Side-chain swaps in an antibody against a DNA ligase BRCT domain

The target is the BRCT domain of DNA ligase from Baumannia cicadellinicola subsp. Homalodisca coagulata: EKNNYFSGKNIVFTGTLAFLSREEAIDMLIALGARIRSSVSSKIDLLIAGKNTGFKLTKAKQLQIKIIEEAEFYQILGIR

The starting binder is an antibody Fv: VH: QVQLVQSGAEVKKPGASVKVSCKASGYTFTSFFINWVRQAPGQGLEWMGWIFPRSGPTDYAQKVQGRVTMTADTSTSTAYMDLRSLRSDDTAVYYCARNNPYISPYTMAVWGQGTTVTVSS VL: DIVMTQTPLSLSVTPGQPASISCKSSQSLLNLGGSTRLYWYLQKPGQPPQLLIYEVSNRASGVPDRFSGSGSGTDFTLKISRVEAEDVGIYYCMQALQSPPTFGQGTKVEIK

Folding the sequences together gives this model.
């Protein structure tokens, strides 16, 4: 059974990533058992924020969705 | 069953390059990290890097940065580690290892049998 | 890099007796996601390493229950309740909190 931090979570990205491309990060998260979504809703468990964020971050705060930055994302994975 | 089978032993001279292969079977190759770890004679384990085959990103240990390239061929389910400008202290057994993705990229749950690389003049 | 220090470096055990190996890290291994990123591997003679314990105390598939891991923060222990002949080899702890993952020096376990 999947037992990592990302497994089973509905995840949205916002902003731009500095180290990985969005596609690379999505591929890794899907391999870890996450579900990637394109928009913020009450069903989102986690938002990963890069630089130059927009309305998705604001909406995630309004819905009290857990938010982590790109550096935290790498630290939780244990890469970089 | 999940299996990683590595290429055979190599003897090289200083300054040469070596390319070790690691052929995967029994699982979806593109969905797992491949780590490379080496072990010099009588010494402990040293991580060299990883590759994520689906999209190709890599990370390398600082000690080998600039001399190593890790690649993957998804059509043959084979990972490669190319180490250039060999020195005598690169003599080691080189292992590939697949992670358990449900735990972490570094959870090295399945290991290849190892490839001995000897660098001597 | 995080330094991993194992003690003892060598251990000679009478069959059926317990063994204990210590691993200390140069900083806490507690991950932001709530797991502690400490792993144990066994390398039997002539074989590649094999995963024994992941995230401090979880046995990998097929690992007998005589193996147990414990610890927190920077101090970790692997225990073998009754050493058997098949347990001979070199035990390594490894941290996976951050890149590069780093190993302890290894503890060689022998039967006397």
């Amino acid at each position: 059974e999947k037992n990592n931090y990302f497994s089973g979570k509905n995840i949205v990205f916002t902003g731009t990533l500095a180290f990985l491309s969005r596609e690379e990060a999505i591929d890794m998260l899907i391999a870890l058992g996450a579900r990637i979504r394109s928009s913020v809703s009450s069903k989102i468990d986690l938002l990963i924020a890069g630089k130059n964020t927009g309305f998705k971050l604001t909406k995630a705060k309004q819905l009290q969705i857990k938010i982590i930055e790109e550096a935290e994302f790498y630290q939780i994975l244990g890469i970089r | 069953q999940v299996q990683l089978v590595q290429s055979g032993a190599e003897v090289k001279k200083p300054g040469a390059s070596v390319k070790v292969s690691c052929k995967a079977s029994g699982y979806t190759f593109t969905s797992f990290f491949i780590n490379w770890v080496r072990q010099a004679p009588g010494q402990g384990l040293e991580w060299m890097g990883w590759i994520f085959p689906r999209s190709g990103p890599t990370d390398y240990a600082q000690k080998v940065q600039g001399r190593v390239t890790m690649t993957a061929d998804t059509s043959t389910s084979t990972a490669y580690m190319d180490l250039r400008s060999l020195r005598s202290d690169d003599t080691a057994v080189y292992y590939c290892a697949r992670n358990n993705p449900y735990i972490s990229p570094y959870t090295m749950a399945v290991w290849g049998q190892g490839t001995t690389v000897t660098v001597s003049s | 890099d995080i330094v991993m220090t194992q003690t003892p470096l060598s251990l000679s055990v009478t069959p059926g007796q317990p063994a204990s190996i210590s691993c200390k890290s140069s900083q806490s291994l507690l991950n932001l996601g709530g797991s502690t990123r400490l792993y144990w591997y066994l390398q039997k003679p002539g074989q590649p390493p094999q995963l024994l314990i992941y995230e401090v105390s979880n046995r990998a598939s097929g690992v007998p229950d005589r193996f147990s891991g414990s610890g927190s923060g920077t101090d970790f222990t692997l225990k073998i309740s009754r050493v058997e002949a098949e347990d001979v080899g070199i035990y390594y702890c490894m941290q996976a909190l951050q890149s590069p993952p780093t190993f302890g020096q290894g503890t060689k376990v022998e039967i006397k």

Residues are numbered sequentially along each chain, without an antibody numbering scheme. The heavy chain covers a target helix bearing acidic Glu24 and Asp27 and nonpolar Met28 and Ala31, and also reaches target Asn4. The light chain meets target Glu72, Gln75 and Ile76, and both chains touch the target's tail, Gly78 to Arg80. Every structure and effect described here is computed, and none is measured. Each design is compared with the best so far, called the working design.

Design 1. Heavy-chain Pro57 in CDR-H2 rests against target Glu24 and Met28, while heavy-chain Ile103 in CDR-H3 grazes target Asn4. Is the p.Pro57Phe/p.Ile103Val version a better binder than the starting design?

Prediction: No, it is expected to be far poorer. It has no reliable placement on the target, so its contacts cannot be read, and this pair alone does not show which swap is responsible.

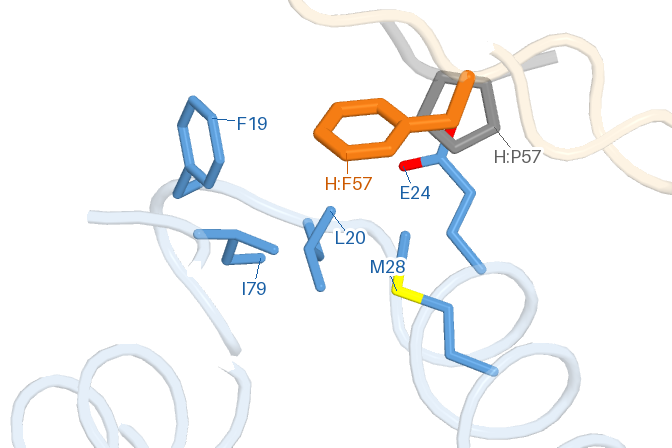
Heavy-chain p.Pro57Phe, with the old side chain in gray, the new one in orange and target residues, including Glu24 and Met28, in blue. Only one of the repeated predictions is pictured each time, with dashes for its possible hydrogen bonds; the text counts only contacts that most of the models share.

Design 2. Heavy-chain Phe52 in CDR-H2 lies across target Asp27, Met28 and Ala31, and light-chain Leu97 in CDR-L3 brushes target Gln75 and Gly78. Would p.Phe52Arg/p.Leu97Tyr bind less well than the working design?

Prediction: No, about as well, and the swaps are not kept. Heavy-chain Arg52 forms a salt bridge with target Glu24, and light-chain Tyr97 hydrogen-bonds to target Gln75. Heavy-chain Arg54 gains salt bridges to target Glu23 and Asp27, while heavy-chain Trp50 leaves target Met28 and Ile79 for Phe19. The new polar contacts may roughly offset the lost nonpolar packing.

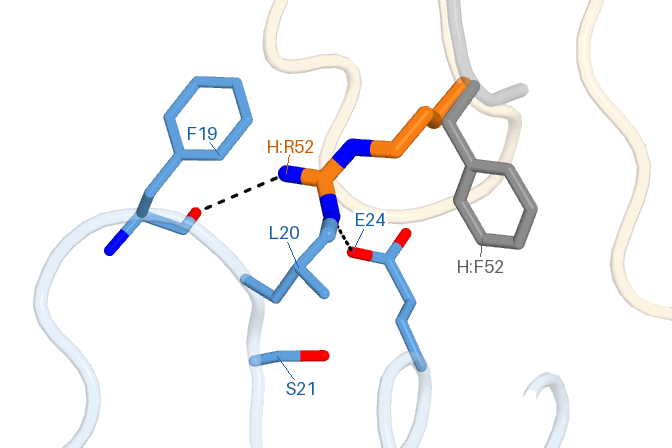
Heavy-chain p.Phe52Arg near target Phe19 and Glu24, with the old binder laid onto the new pose.

Design 3. Heavy-chain Pro57 still sits against target Glu24 and Met28. If we make p.Pro57Phe alone, do we lose affinity?

Prediction: Yes, predicted affinity falls sharply, and again no dependable pose emerges. This swap is therefore enough to cause a loss like that of design 1. A phenyl ring may be too large here, or the loop may need proline's constrained backbone.

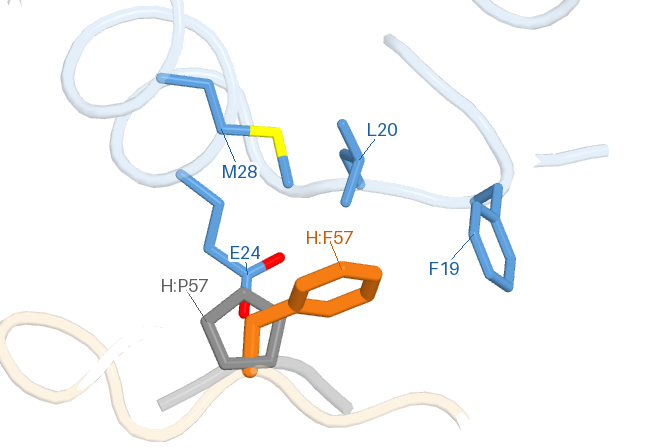
Heavy-chain p.Pro57Phe with target Phe19, Leu20, Glu24 and Met28.

Design 4. Light-chain Ser99 in CDR-L3 touches target Arg80 and shares a backbone-to-backbone hydrogen bond with target Gly78. If I introduce p.Ser99Gly, does binding go down?

Prediction: No, computed binding holds steady, and serine stays. Glycine only skims target Gly78, Ile79 and Arg80, which suggests that the serine's contacts contribute little.

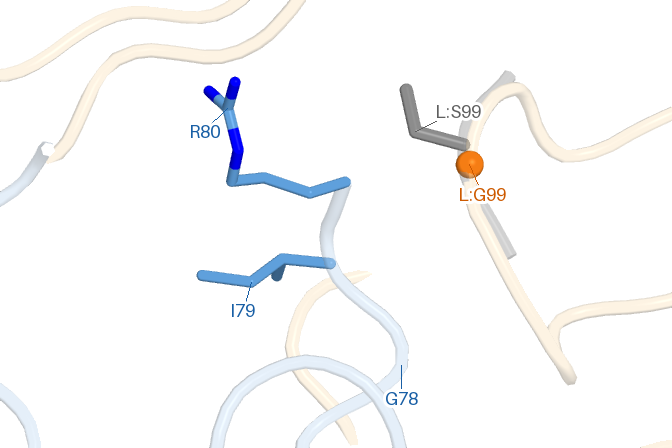
Light-chain p.Ser99Gly with target Gly78, Ile79 and Arg80.

Design 5. Heavy-chain Thr58 in CDR-H2 just reaches target Phe19, while light-chain Leu32 in CDR-L1 leans on target Glu72 and Gln75. Is p.Thr58Asn/p.Leu32Phe favourable for binding?

Prediction: No, it is modelled as strongly unfavourable, with no trustworthy pose. A rigid ring may fit the target helix less well than leucine, but the two swaps cannot be judged separately.

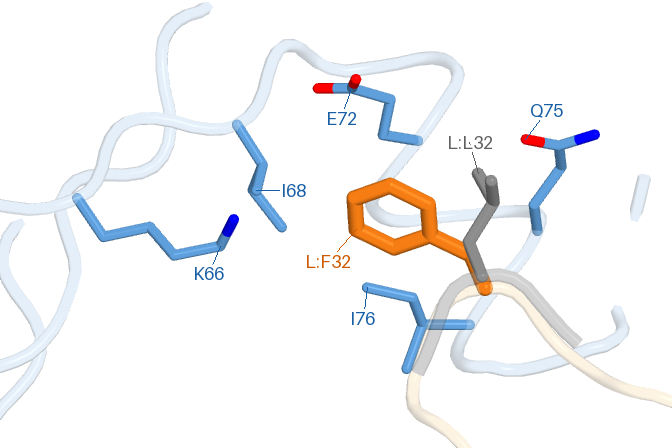
Light-chain p.Leu32Phe near target Glu72, Gln75 and Ile76.

Design 6. Heavy-chain Trp50 in CDR-H2 covers target Met28 and Ile79, and light-chain Leu32 meets target Glu72 and Gln75. Does p.Trp50Gln/p.Leu32Trp make a better binder?

Prediction: No, a poorer one is predicted, and its position on the target is uncertain. Glutamine removes a broad aromatic surface from a nonpolar patch, while tryptophan adds bulk to CDR-L1. Either could be costly.

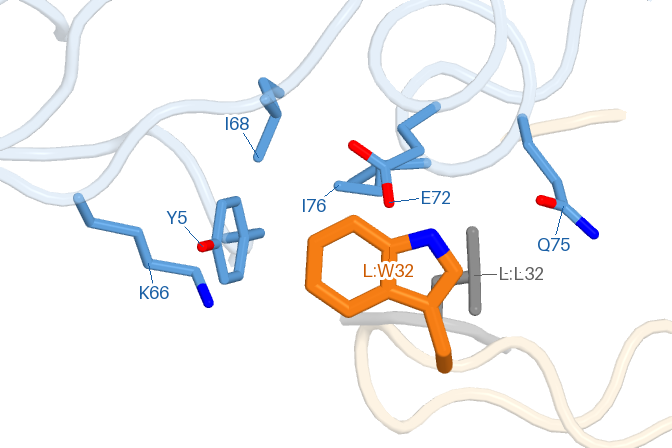
Light-chain p.Leu32Trp near target Tyr5, Glu72, Gln75 and Ile76.

Design 7. Light-chain Ser35 in CDR-L1 has no consistent contact with the target. Would the p.Ser35Glu variant bind less well?

Prediction: No, it is expected to bind better and becomes the working design. Glutamate lies against target Tyr5 and hydrogen-bonds to its backbone, probably because the longer side chain spans a gap that serine cannot. Nearby, light-chain Asn31 loses its hydrogen bond to target Gln75, while the backbone of light-chain Leu32 gains one.

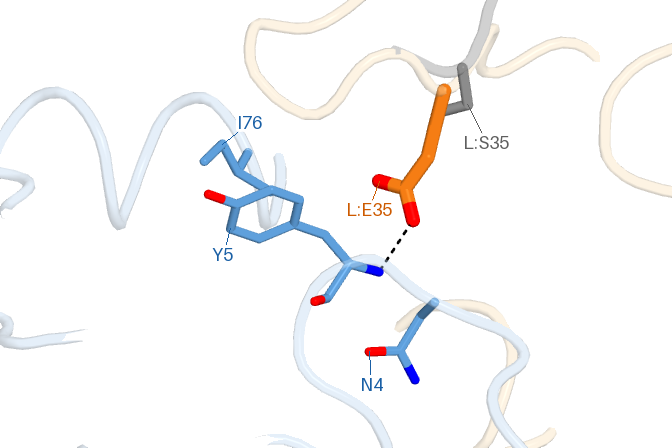
Light-chain p.Ser35Glu with target Asn4, Tyr5 and Ile76.

Design 8. Heavy-chain Arg54 in CDR-H2 rests on target Asp27, and heavy-chain Ile103 lightly touches target Asn4. If we make p.Arg54Lys/p.Ile103Val, do we lose affinity?

Prediction: No, we gain predicted affinity, and both swaps join the working design. Lysine keeps the contact with target Asp27 and adds a salt bridge, while valine remains at the fringe of target Asn4. A better-placed positive charge is a plausible reason, although neither swap is tested alone.

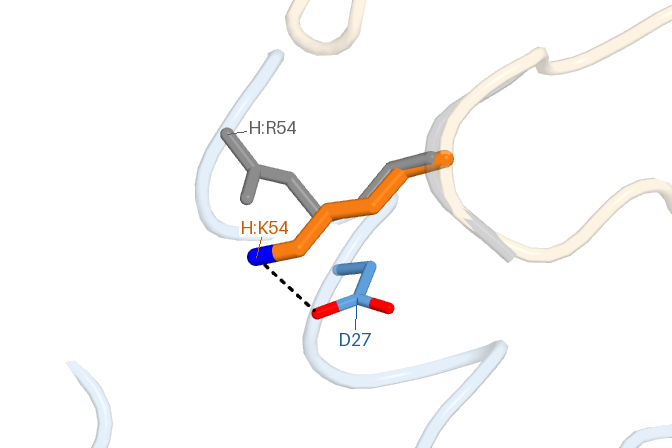
Heavy-chain p.Arg54Lys with target Asp27.

Design 9. Light-chain Leu32 now sits against target Glu72, Gln75 and Ile76, and its backbone hydrogen-bonds to that glutamine. If I introduce p.Leu32Thr, does binding go down?

Prediction: Yes, computed binding drops. Threonine keeps the backbone bond and adds hydrogen bonds to target Glu72 and Gln75, but packs only against Glu72. Leucine's shape and nonpolar surface seem worth more here than polar bonds that must compete with water.

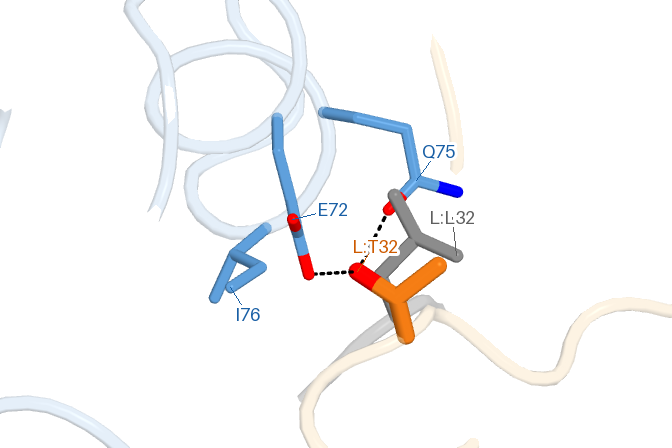
Light-chain p.Leu32Thr with target Glu72, Gln75 and Ile76.

Design 10. Heavy-chain Phe33 in CDR-H1 and heavy-chain Trp50 both press on target Met28, and the tryptophan also reaches target Ile79. Could you say whether p.Phe33Lys/p.Trp50Phe is favourable?

Prediction: It is computed to be highly unfavourable, and no convincing complex results. Putting a charge beside methionine while shrinking the neighbouring ring probably disrupts a hydrophobic cluster, though each swap's share is unknown.

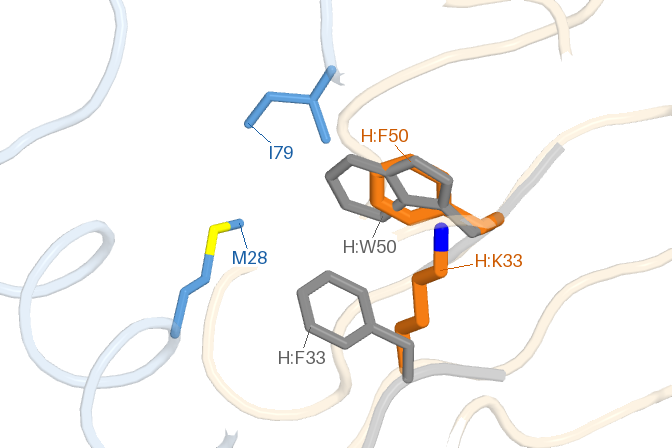
Heavy-chain p.Phe33Lys/p.Trp50Phe with target Met28 and Ile79, the variant laid onto the earlier design's pose.

Design 11. Heavy-chain Asn100 in CDR-H3 makes no lasting target contact. Is the p.Asn100Gln version a better binder?

Prediction: Yes, it is modelled as better and becomes the working design. Glutamine has no regular target contact either, but heavy-chain Tyr102 now settles against target Ala31. The benefit may be indirect, through a change in the loop's shape.

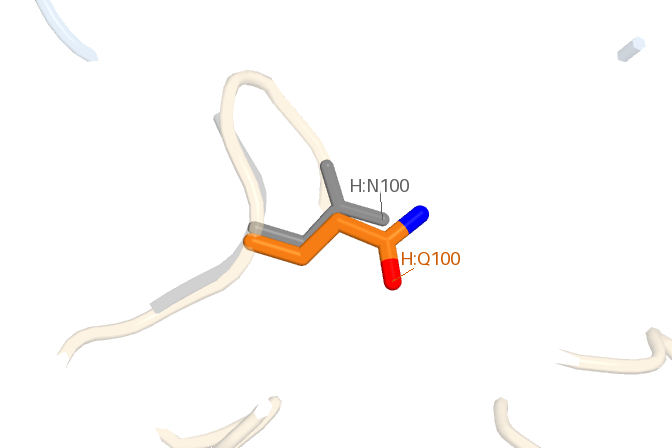
Heavy-chain p.Asn100Gln, with no target residue close enough to be drawn.

Design 12. Light-chain Leu32 contacts target Glu72, Gln75 and Ile76, while light-chain Leu97 grazes target Gln75 and Gly78. Would p.Leu32Ile/p.Leu97Gln bind less well?

Prediction: Yes, it is expected to bind far less well. Isoleucine touches the same three residues but loses the backbone hydrogen bond to target Gln75, which the new glutamine only brushes. Light-chain Asn31 lets go of target Ile76, and heavy-chain Tyr102 of target Ala31. Branching nearer the backbone may shift CDR-L1, but the second swap could also contribute.

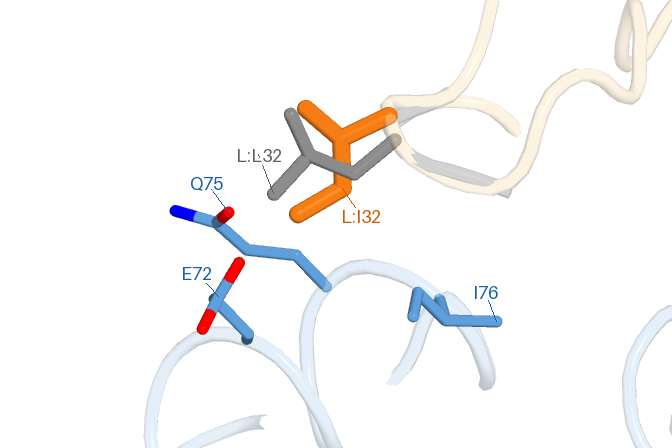
Light-chain p.Leu32Ile with target Glu72, Gln75 and Ile76.

Design 13. Heavy-chain Pro57 now nestles against target Leu20 and Glu24, and light-chain Ser99 touches target Arg80. If we make p.Pro57Asn/p.Ser99Tyr, do we lose affinity?

Prediction: Yes, predicted affinity falls steeply. Asparagine hydrogen-bonds to target Glu24 and touches Met28, tyrosine stays on target Arg80, and heavy-chain Tyr102 loses target Ala31. Asparagine is small, so a need for proline's shape would explain this and the phenylalanine results better than crowding alone, although the light-chain swap may share the blame.

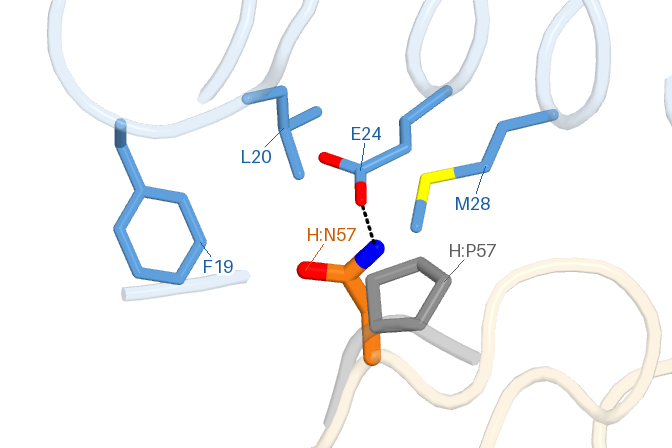
Heavy-chain p.Pro57Asn with target Phe19, Leu20, Glu24 and Met28.

Design 14. Light-chain Gly34 in CDR-L1 has only a glancing contact with target Lys2. If I introduce p.Gly34Tyr, does binding go down?

Prediction: Yes, computed binding drops greatly. Tyrosine lies against target Tyr5 and Ile76 and hydrogen-bonds to target Glu72, while light-chain Asn31 and Arg37 gain hydrogen bonds to target Gln75. However, light-chain Asn31 loses its hold on target Ile76, and heavy-chain Tyr102 leaves target Ala31. Making room for the ring may displace more valuable contacts.

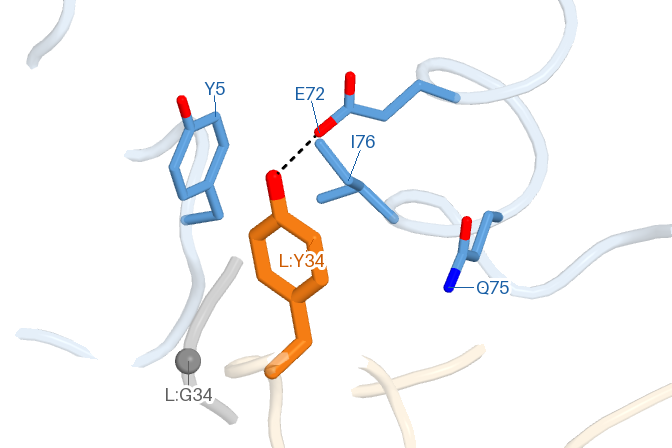
Light-chain p.Gly34Tyr with target Tyr5, Glu72, Gln75 and Ile76.

Design 15. Heavy-chain Lys54 forms a salt bridge with target Asp27. Is p.Lys54Asp a favourable change?

Prediction: No, it is modelled as very unfavourable. Aspartate makes no stable target contact. It removes the salt bridge and is probably repelled by the acidic helix.

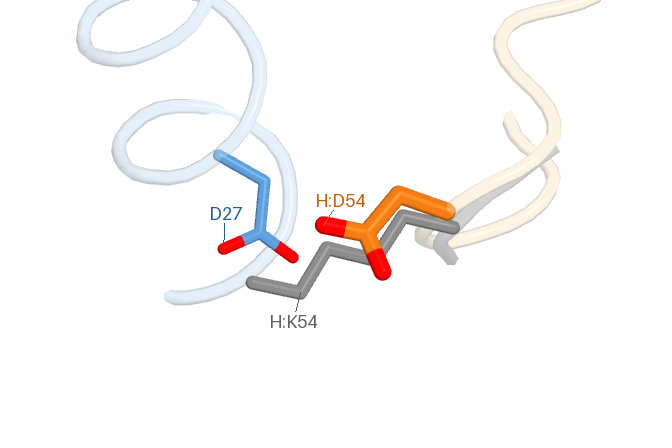
Heavy-chain p.Lys54Asp with target Asp27.

The best design overall is design 11, which combines light-chain p.Ser35Glu with heavy-chain p.Arg54Lys/p.Asn100Gln/p.Ile103Val. It is predicted to bind far better than the start, and its interface is modelled with confidence.

Its sequence is: VH: QVQLVQSGAEVKKPGASVKVSCKASGYTFTSFFINWVRQAPGQGLEWMGWIFPKSGPTDYAQKVQGRVTMTADTSTSTAYMDLRSLRSDDTAVYYCARNQPYVSPYTMAVWGQGTTVTVSS VL: DIVMTQTPLSLSVTPGQPASISCKSSQSLLNLGGETRLYWYLQKPGQPPQLLIYEVSNRASGVPDRFSGSGSGTDFTLKISRVEAEDVGIYYCMQALQSPPTFGQGTKVEIK

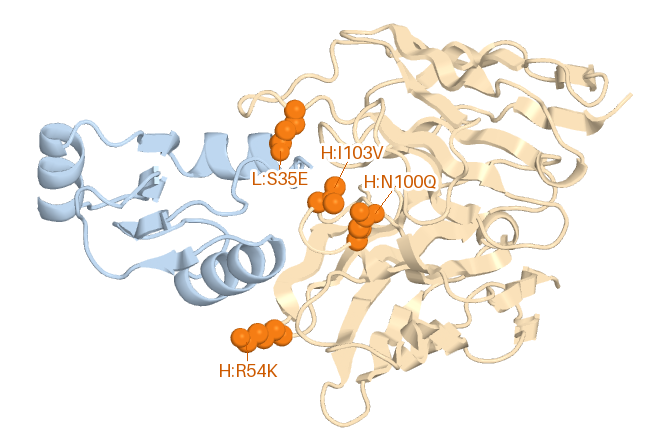
The whole final complex, with the target in pale blue, the binder in pale orange and side chains that differ from the start as orange spheres.

What does this target want from a binder? The predictions favour aromatic side chains around target Met28, supplied by heavy-chain Phe33, Trp50 and Phe52, although arginine at the last position is tolerated in one paired swap. Beside them, they favour a positive heavy-chain Lys54 facing target Asp27 and a compact, rigid heavy-chain Pro57. Heavy-chain Gln100 appears to help heavy-chain Tyr102 reach target Ala31.

On the other side, the predictions favour nonpolar light-chain Leu32 against the target helix, a small light-chain Gly34, and light-chain Glu35 reaching the backbone of target Tyr5. Light-chain Asn31 and Arg37 hydrogen-bond to the target's backbone at Ile76, as heavy-chain Tyr106 does at target Gly78. The predictions argue against a negative charge opposite target Asp27, stripping the aromatic cover from target Met28, and adding rings or hydrogen bonds at the expense of the existing fit.